# Fitting a nanobody to a DUF551 protein

The surface this nanobody covers combines an exposed strand edge, a hydrophobic patch of sheet and a leucine-rich helix. It belongs to a DUF551 domain-containing protein from Cytophagales.

Target sequence: MNQKASSINWINIRDQQPMGEIQVLAIGHQDEMLIGLCYRQGDGFNCKAESAILENVSHWLNLGELRSLLHLQRPDQ

Starting nanobody: QVQLVETGGGLVQAGGSLRLSCAASGRTISDYSVAWFRQAPGTEREFVALIFSFGAKLYADSVKGRFVISRDNDKNMAYLQMNSLKSEDTAIYYCGAFNIGPPRGKSEVDLPMYWGQGTQVTVSS

Predicted structure:
Amino acid sequence: MNQKASSINWINIRDQQPMGEIQVLAIGHQDEMLIGLCYRQGDGFNCKAESAILENVSHWLNLGELRSLLHLQRPDQ
Amino acid sequence: QVQLVETGGGLVQAGGSLRLSCAASGRTISDYSVAWFRQAPGTEREFVALIFSFGAKLYADSVKGRFVISRDNDKNMAYLQMNSLKSEDTAIYYCGAFNIGPPRGKSEVDLPMYWGQGTQVTVSS
């Protein structure tokens, strides 16, 4: 069964936080990006990977949904 | 507009190695993520590997540990090093580029994808 997702949306982390241990693509206020797990830190949220931390996350994407969207892209679009 | 050309395909014996190149023109690739996909006759296109503009990498389970994706922004290139090749790796390999940018007044992710023409990899037993 093929899921036909035509788009995904950046999620503002103040509106909705990733639940559980969801891997995300996170973006900071200076457009820095990191793949990792988000957690609350003080008044904001950080994203951590094995050897890096992105502070003050503004938006995120579910990494699994992004991978699925890329699988649906075709050269003839 | 980004134009992509794959090179480096060919015939190789099982257990061998090949390096595919994805050359970009029209715009610098430094702001783009690059992905490799492949398609064998009679099958659906399969994700192989992705390297983000910031350097993080993702691999399909079927190639993890055998393939290495990389990029050289100064040369406007991305590469797929394929090691320990198997007959199941036989396919046309395509590179694609996409730009995941920060939200600019809209939440919807803009994913313009640019594709190359493909390069044939044939792994003989």

Every structure and binding outcome here is computed, not measured. Each candidate modifies the running best, initially the starting nanobody, and only improvements carry forward. Numbering is sequential along each chain. Substitutions and bare position numbers refer to the binder, while three-letter names refer to the target unless marked otherwise.

1. F52N, F98H, I100M and S107T replace residues that touch Ile35, Leu66 and Leu70 and hydrogen-bond to Asn9 and Trp10. Affinity is estimated to be far lower than the running best's. No reliable pose emerges, perhaps because polar groups suit the hydrophobic patch poorly.

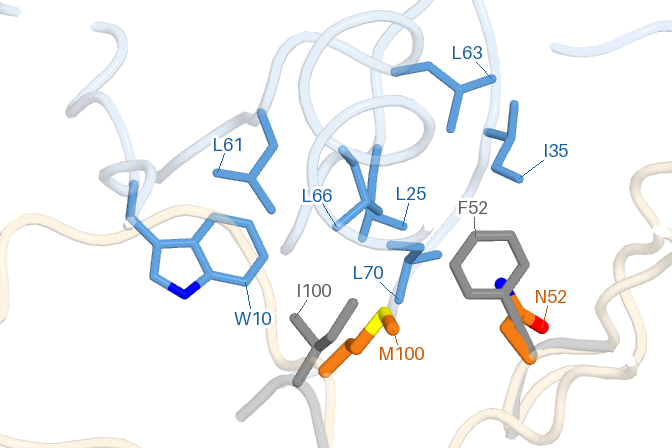
I100M and F52N on the earlier pose near Ile35 and Leu66, with old side chains gray, new ones orange and target residues blue. Throughout, dashed lines are the polar contacts of just the one model drawn; the text follows the consensus of the predictions, so the two can differ.

2. P102L and L111F change a proline against Ile27 and Asp31 and a leucine against Leu69. In the model, the pair seems binding-neutral. The phenylalanine adds Ile8 and Leu66, possibly offsetting the loss of Ile27 at position 102 and Leu66 at 100.

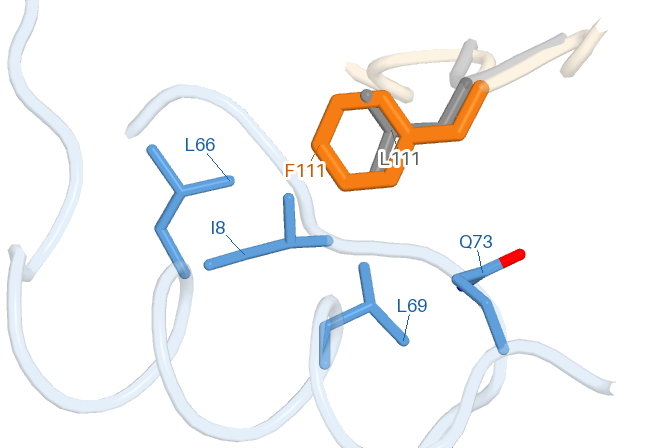
L111F beside Ile8, Leu66 and Leu69.

3. F54I, G101Y, P103Y and V109L alter a contact with Leu25 and Met33, plus three CDR3 residues around Trp10. The change is predicted to hurt binding badly. The nanobody cannot be placed confidently; larger residues may crowd Trp10.

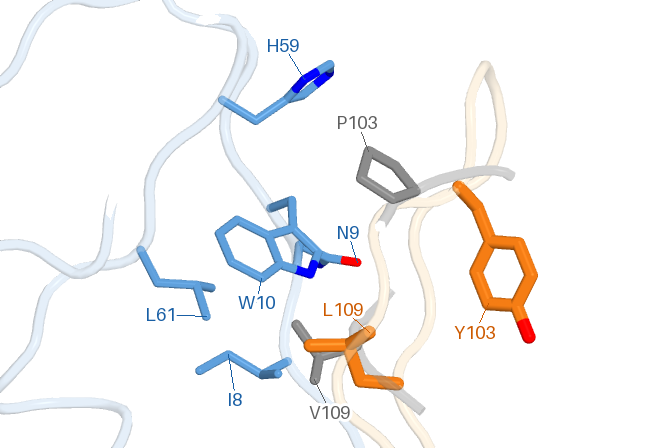
V109L and P103Y near Ile8, Trp10 and His59.

4. V109W and M113L replace a valine nestled against Ile8, Trp10 and Leu61 and a methionine on Gln73. Estimated affinity falls below the running best's. The pose is uncertain, but tryptophan may be too large for the valine's niche.

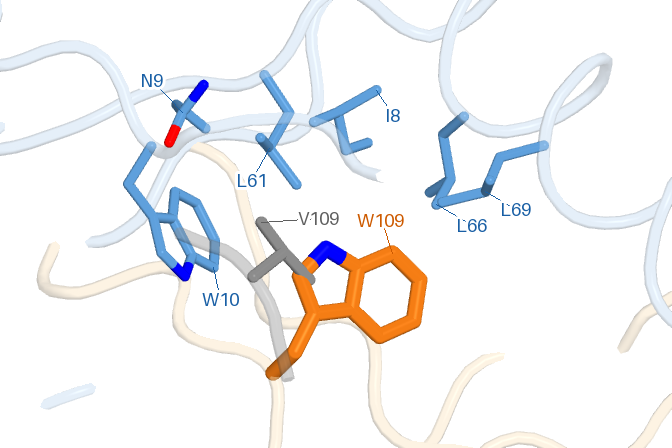
V109W on the earlier pose, among Ile8, Trp10 and Leu61.

5. F54I, L111W and M113Y swap residues touching Leu25, Met33, Leu69 and Gln73. In the model, they seem to hurt binding severely. Without a dependable pose, losing a ring at 54 and adding bulk near the helix both remain possible causes.

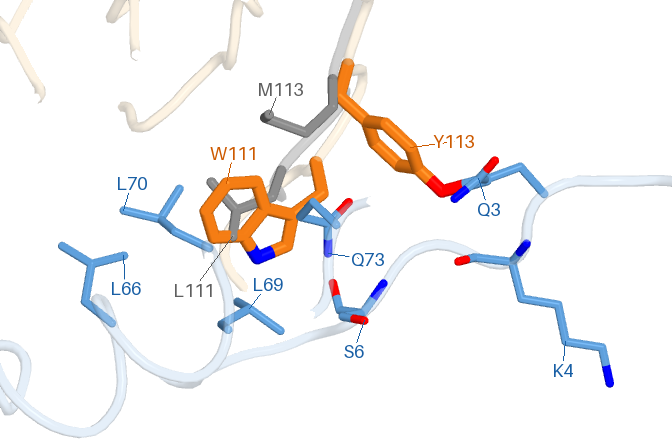
L111W and M113Y near Leu69, Leu70 and Gln73.

6. F98L, P102A, R104Y and E108D alter packing against Leu70 and Ile27, a salt bridge to Asp31 and a hydrogen bond to Ser7. The change hurts predicted binding. In a shifted pose, the tyrosine hydrogen-bonds to Gly28 and Ser58, probably too little compensation for the lost bridge and fading contacts at the other three positions.

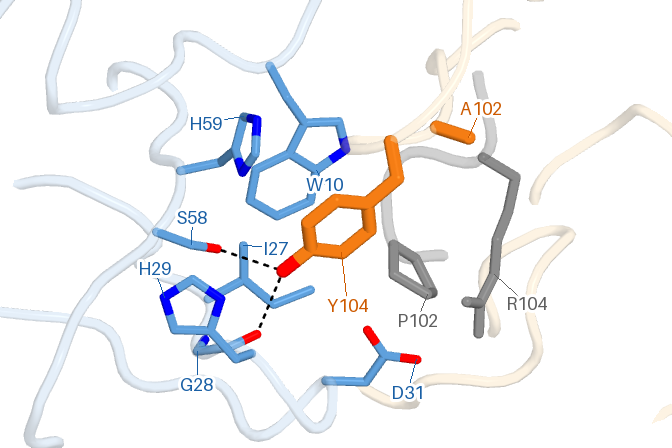
R104Y and P102A near Gly28, Asp31 and Ser58.

7. P102L and V109G replace the proline on Ile27 and Asp31 and the valine on Ile8, Trp10 and Leu61. Affinity is estimated to be close to the running best's. Glycine keeps the backbone hydrogen bond to Ile8. The pose shifts and position 111 pairs with Ser6's backbone, which may compensate for lost contacts.

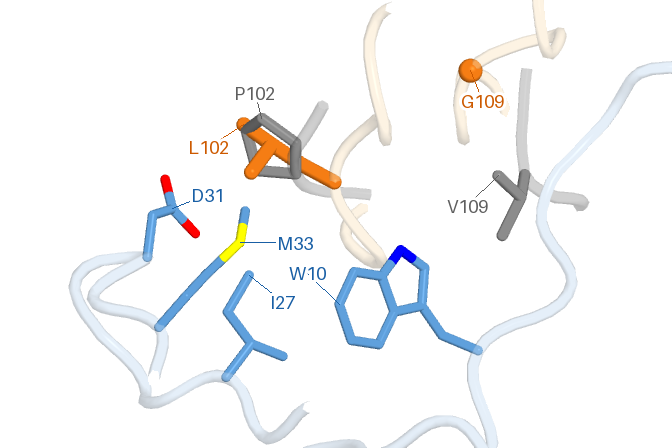
V109G and P102L, with the old binder laid onto the new pose and Trp10, Ile27 and Asp31 drawn.

8. R104V, S107M and L111K change the partners of Asp31, Asn9, Trp10 and Leu69. Modelled binding seems to suffer greatly. No trustworthy pose results, though removing a salt bridge and putting a charge beside leucine are plausible costs.

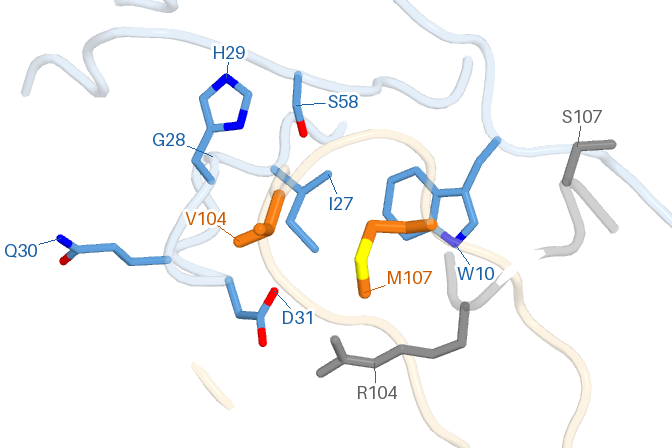
S107M and R104V on the earlier pose, near Trp10 and Asp31.

9. S107P and P112E replace a serine hydrogen-bonded to Asn9 and Trp10 and a proline with no lasting contact. The change helps predicted binding, and both substitutions carry forward. The new proline rests against Asn9 and keeps the Trp10 backbone bond, while position 115 gains a hydrogen bond to Arg74's backbone. Proline may stiffen the loop usefully, although neither substitution is tested alone.

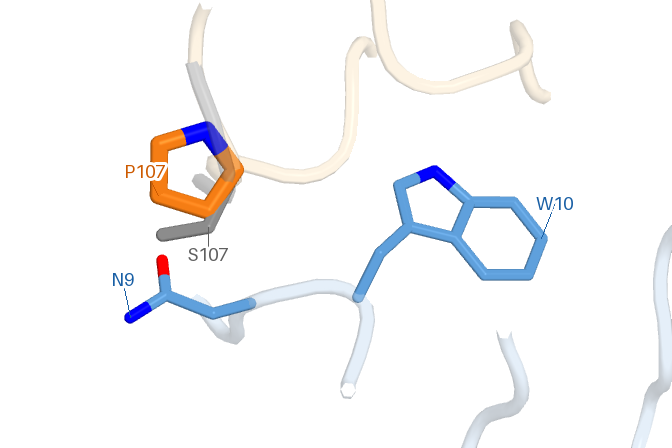
S107P beside Asn9 and Trp10.

10. G101W, P102Y and V109Y enlarge residues whose contacts include Trp10, Asp31 and Ile8, respectively. Estimated affinity is far below the running best's. The tyrosine at 102 reaches Trp10, Ile27 and His59, but position 103 loses Trp10 and His59, suggesting that the added bulk displaces existing packing.

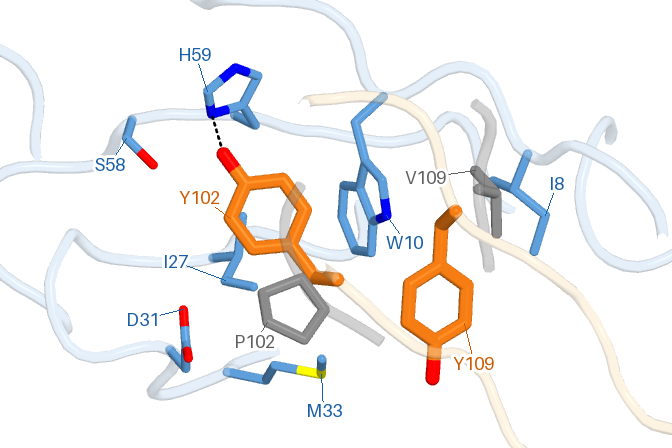
V109Y and P102Y near Ile8, Trp10 and His59.

11. L58D, I100V, G101N and G105P change a leucine on Leu63, an isoleucine on Trp10, Met33 and Leu66, a glycine hydrogen-bonded to Trp10 and another without steady contact. In the model, they seem to help binding, and all four are kept. The aspartate retains Leu63 and forms a salt bridge with Arg67, while the valine trades Met33 for Leu25. Charge pairing beside the hydrophobic patch may contribute, but its share is unknown.

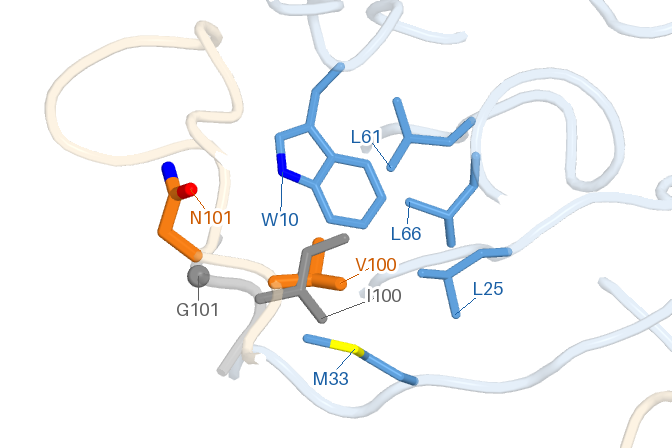
I100V and G101N near Trp10, Leu25 and Leu66.

12. Y59H and F98P replace a tyrosine grazing Arg67 and a phenylalanine on Leu70. The change is predicted to hurt binding sharply. Histidine makes no stable contact, and proline still meets Leu70. These small differences do not explain the drop; proline may distort the base of CDR3.

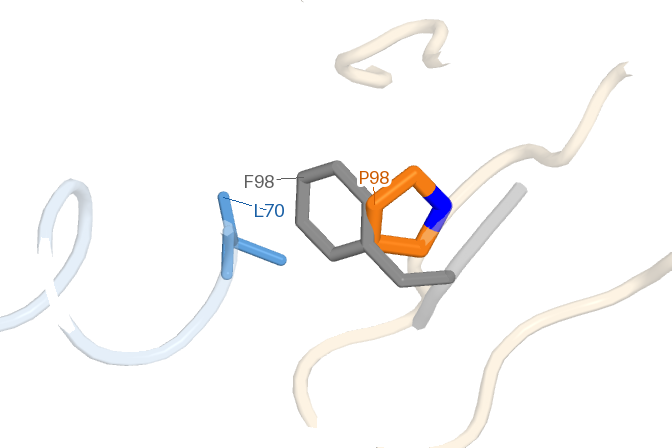
F98P beside Leu70.

13. F54V, D58T, E108D and L111M alter packing around Leu25, the Arg67 salt bridge, a glancing contact with Ile8 and Asn9, and packing on the helix leucines. Affinity is estimated to be much lower than the running best's. The pose is unresolved, but losing both a ring and a charge pair could be responsible.

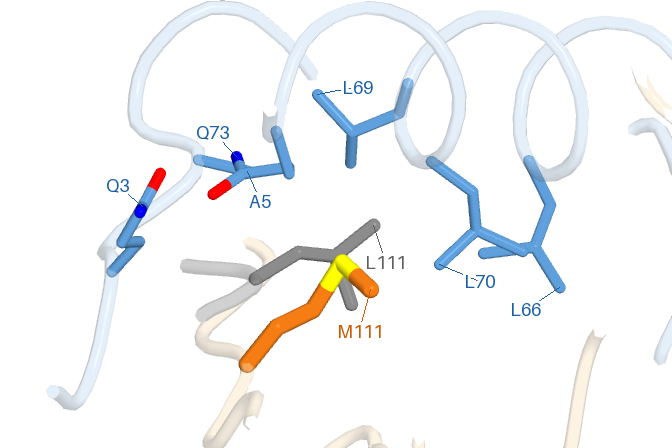
L111M near Leu66, Leu69 and Leu70.

14. S30R and E108N replace a serine without steady contact and a glutamate brushing Ile8 and Asn9. The pair seems neutral for modelled binding and is not kept. Contacts stay essentially the same, probably because both positions are peripheral in this pose.

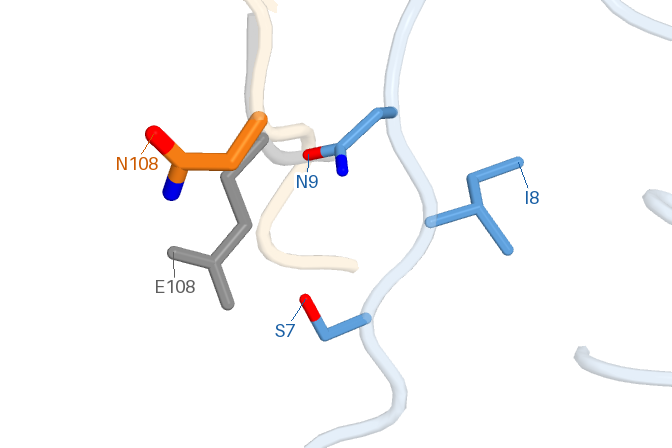
E108N beside Ser7, Ile8 and Asn9.

15. F52L, A56P and P107F change a phenylalanine spanning Leu25, Ile35, Leu63 and Leu66, an alanine on Ile35 and a proline bonded to Trp10's backbone. The change greatly weakens predicted binding. The leucine misses Leu63 and Leu66, and position 54 loses Leu25 and Ile35, suggesting that CDR2 no longer fills the hydrophobic patch.

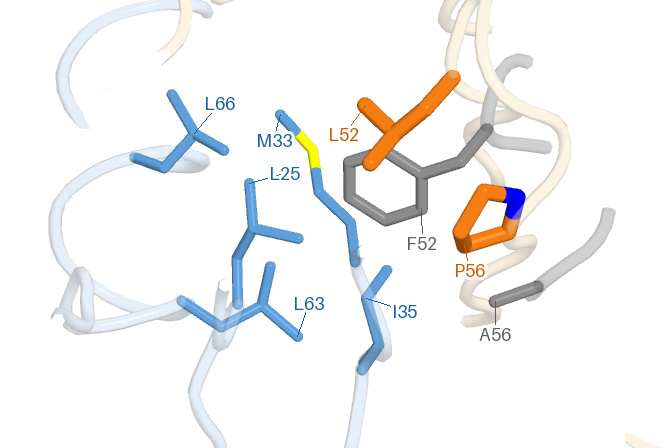
F52L and A56P near Leu25, Ile35 and Leu63.

16. N101I, E108Y and M113W replace residues that hydrogen-bond to Trp10, skim Ile8 and Asn9, and lie against Leu70 and Gln73. Estimated affinity drops far below the running best's. Those contacts largely survive and the tyrosine settles against Asn9, so the interface offers no clear explanation.

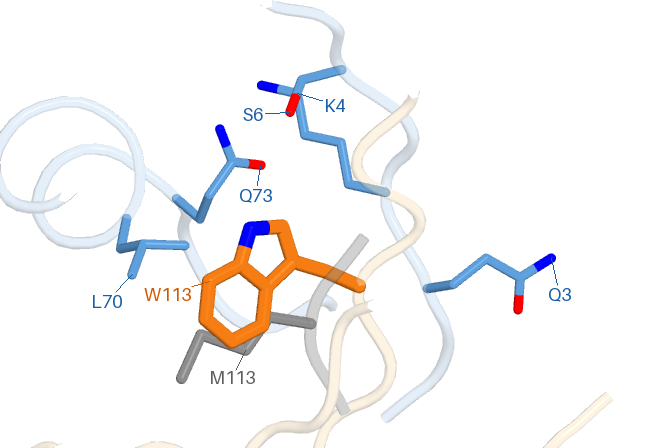
M113W near Leu70 and Gln73.

17. P107H, L111M and M113W change the proline paired with Trp10 and two residues around Leu70. In the model, they seem to hurt binding. Positions 111 and 113 keep their partners, but histidine loses the Trp10 backbone bond, a plausible source of the decline.

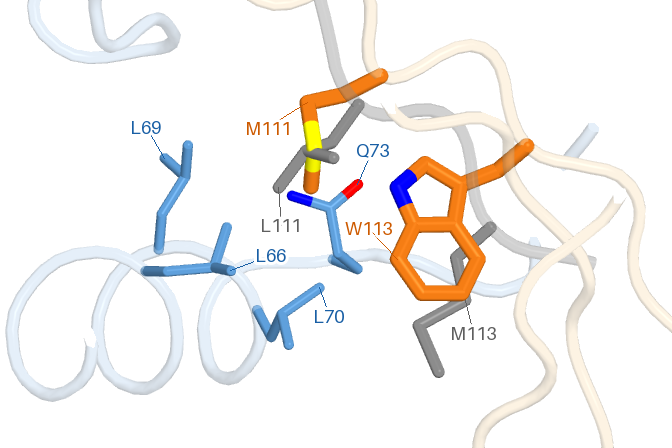
L111M and M113W near Leu66, Leu69, Leu70 and Gln73.

18. K57T, E108N and D110P replace two residues without steady contacts and, at 108, the glutamate grazing Ile8 and Asn9. The change helps predicted binding, and all three are kept. The asparagine hydrogen-bonds to Ser7, and position 111 pairs with Ser6's backbone. Since E108N brings no gain alongside S30R, context probably matters: the proline may align the loop with the strand.

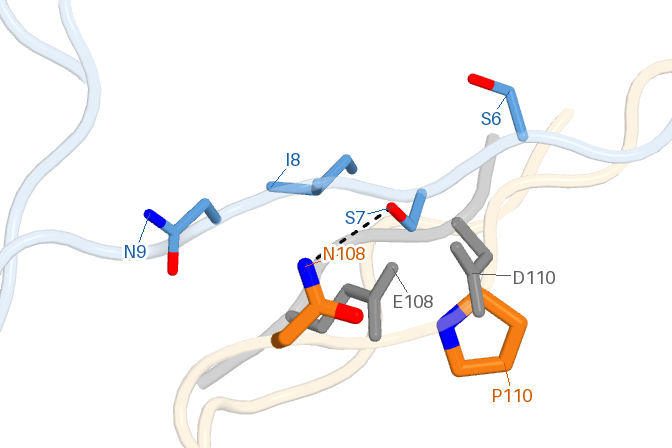
E108N and D110P along Ser6, Ser7, Ile8 and Asn9.

Candidate 18 is the best overall, carrying K57T, L58D, I100V, G101N, G105P, S107P, E108N, D110P and P112E. Its predicted binding is far better than the starting nanobody's, with moderate confidence in the modelled interface.

Final sequence: QVQLVETGGGLVQAGGSLRLSCAASGRTISDYSVAWFRQAPGTEREFVALIFSFGATDYADSVKGRFVISRDNDKNMAYLQMNSLKSEDTAIYYCGAFNVNPPRPKPNVPLEMYWGQGTQVTVSS

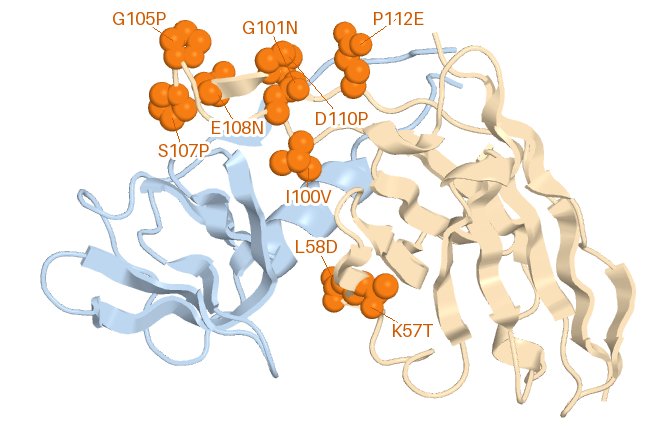
The final complex, with the target pale blue, the binder pale orange and side chains that differ from the start as orange spheres.

What does this target want? The predictions favor a hydrophobic core, with the binder's Phe52, Phe54 and Phe98 covering sheet and helix, and its Leu111 and Met113 against the helix leucines. At the rim, they favor complementary charges: aspartate at 58 for Arg67 and arginine at 104 for Asp31. Along the strand edge, they favor backbone pairing from positions 107, 109 and 111 to Trp10, Ile8 and Ser6, plausibly steadied by prolines at 107 and 110.

Because the substitutions come in groups, lessons about single positions remain inferences. Still, the predictions disfavor replacing those three phenylalanines, removing either salt bridge, enlarging the valine at 109, or placing aromatic side chains at 101 or 113.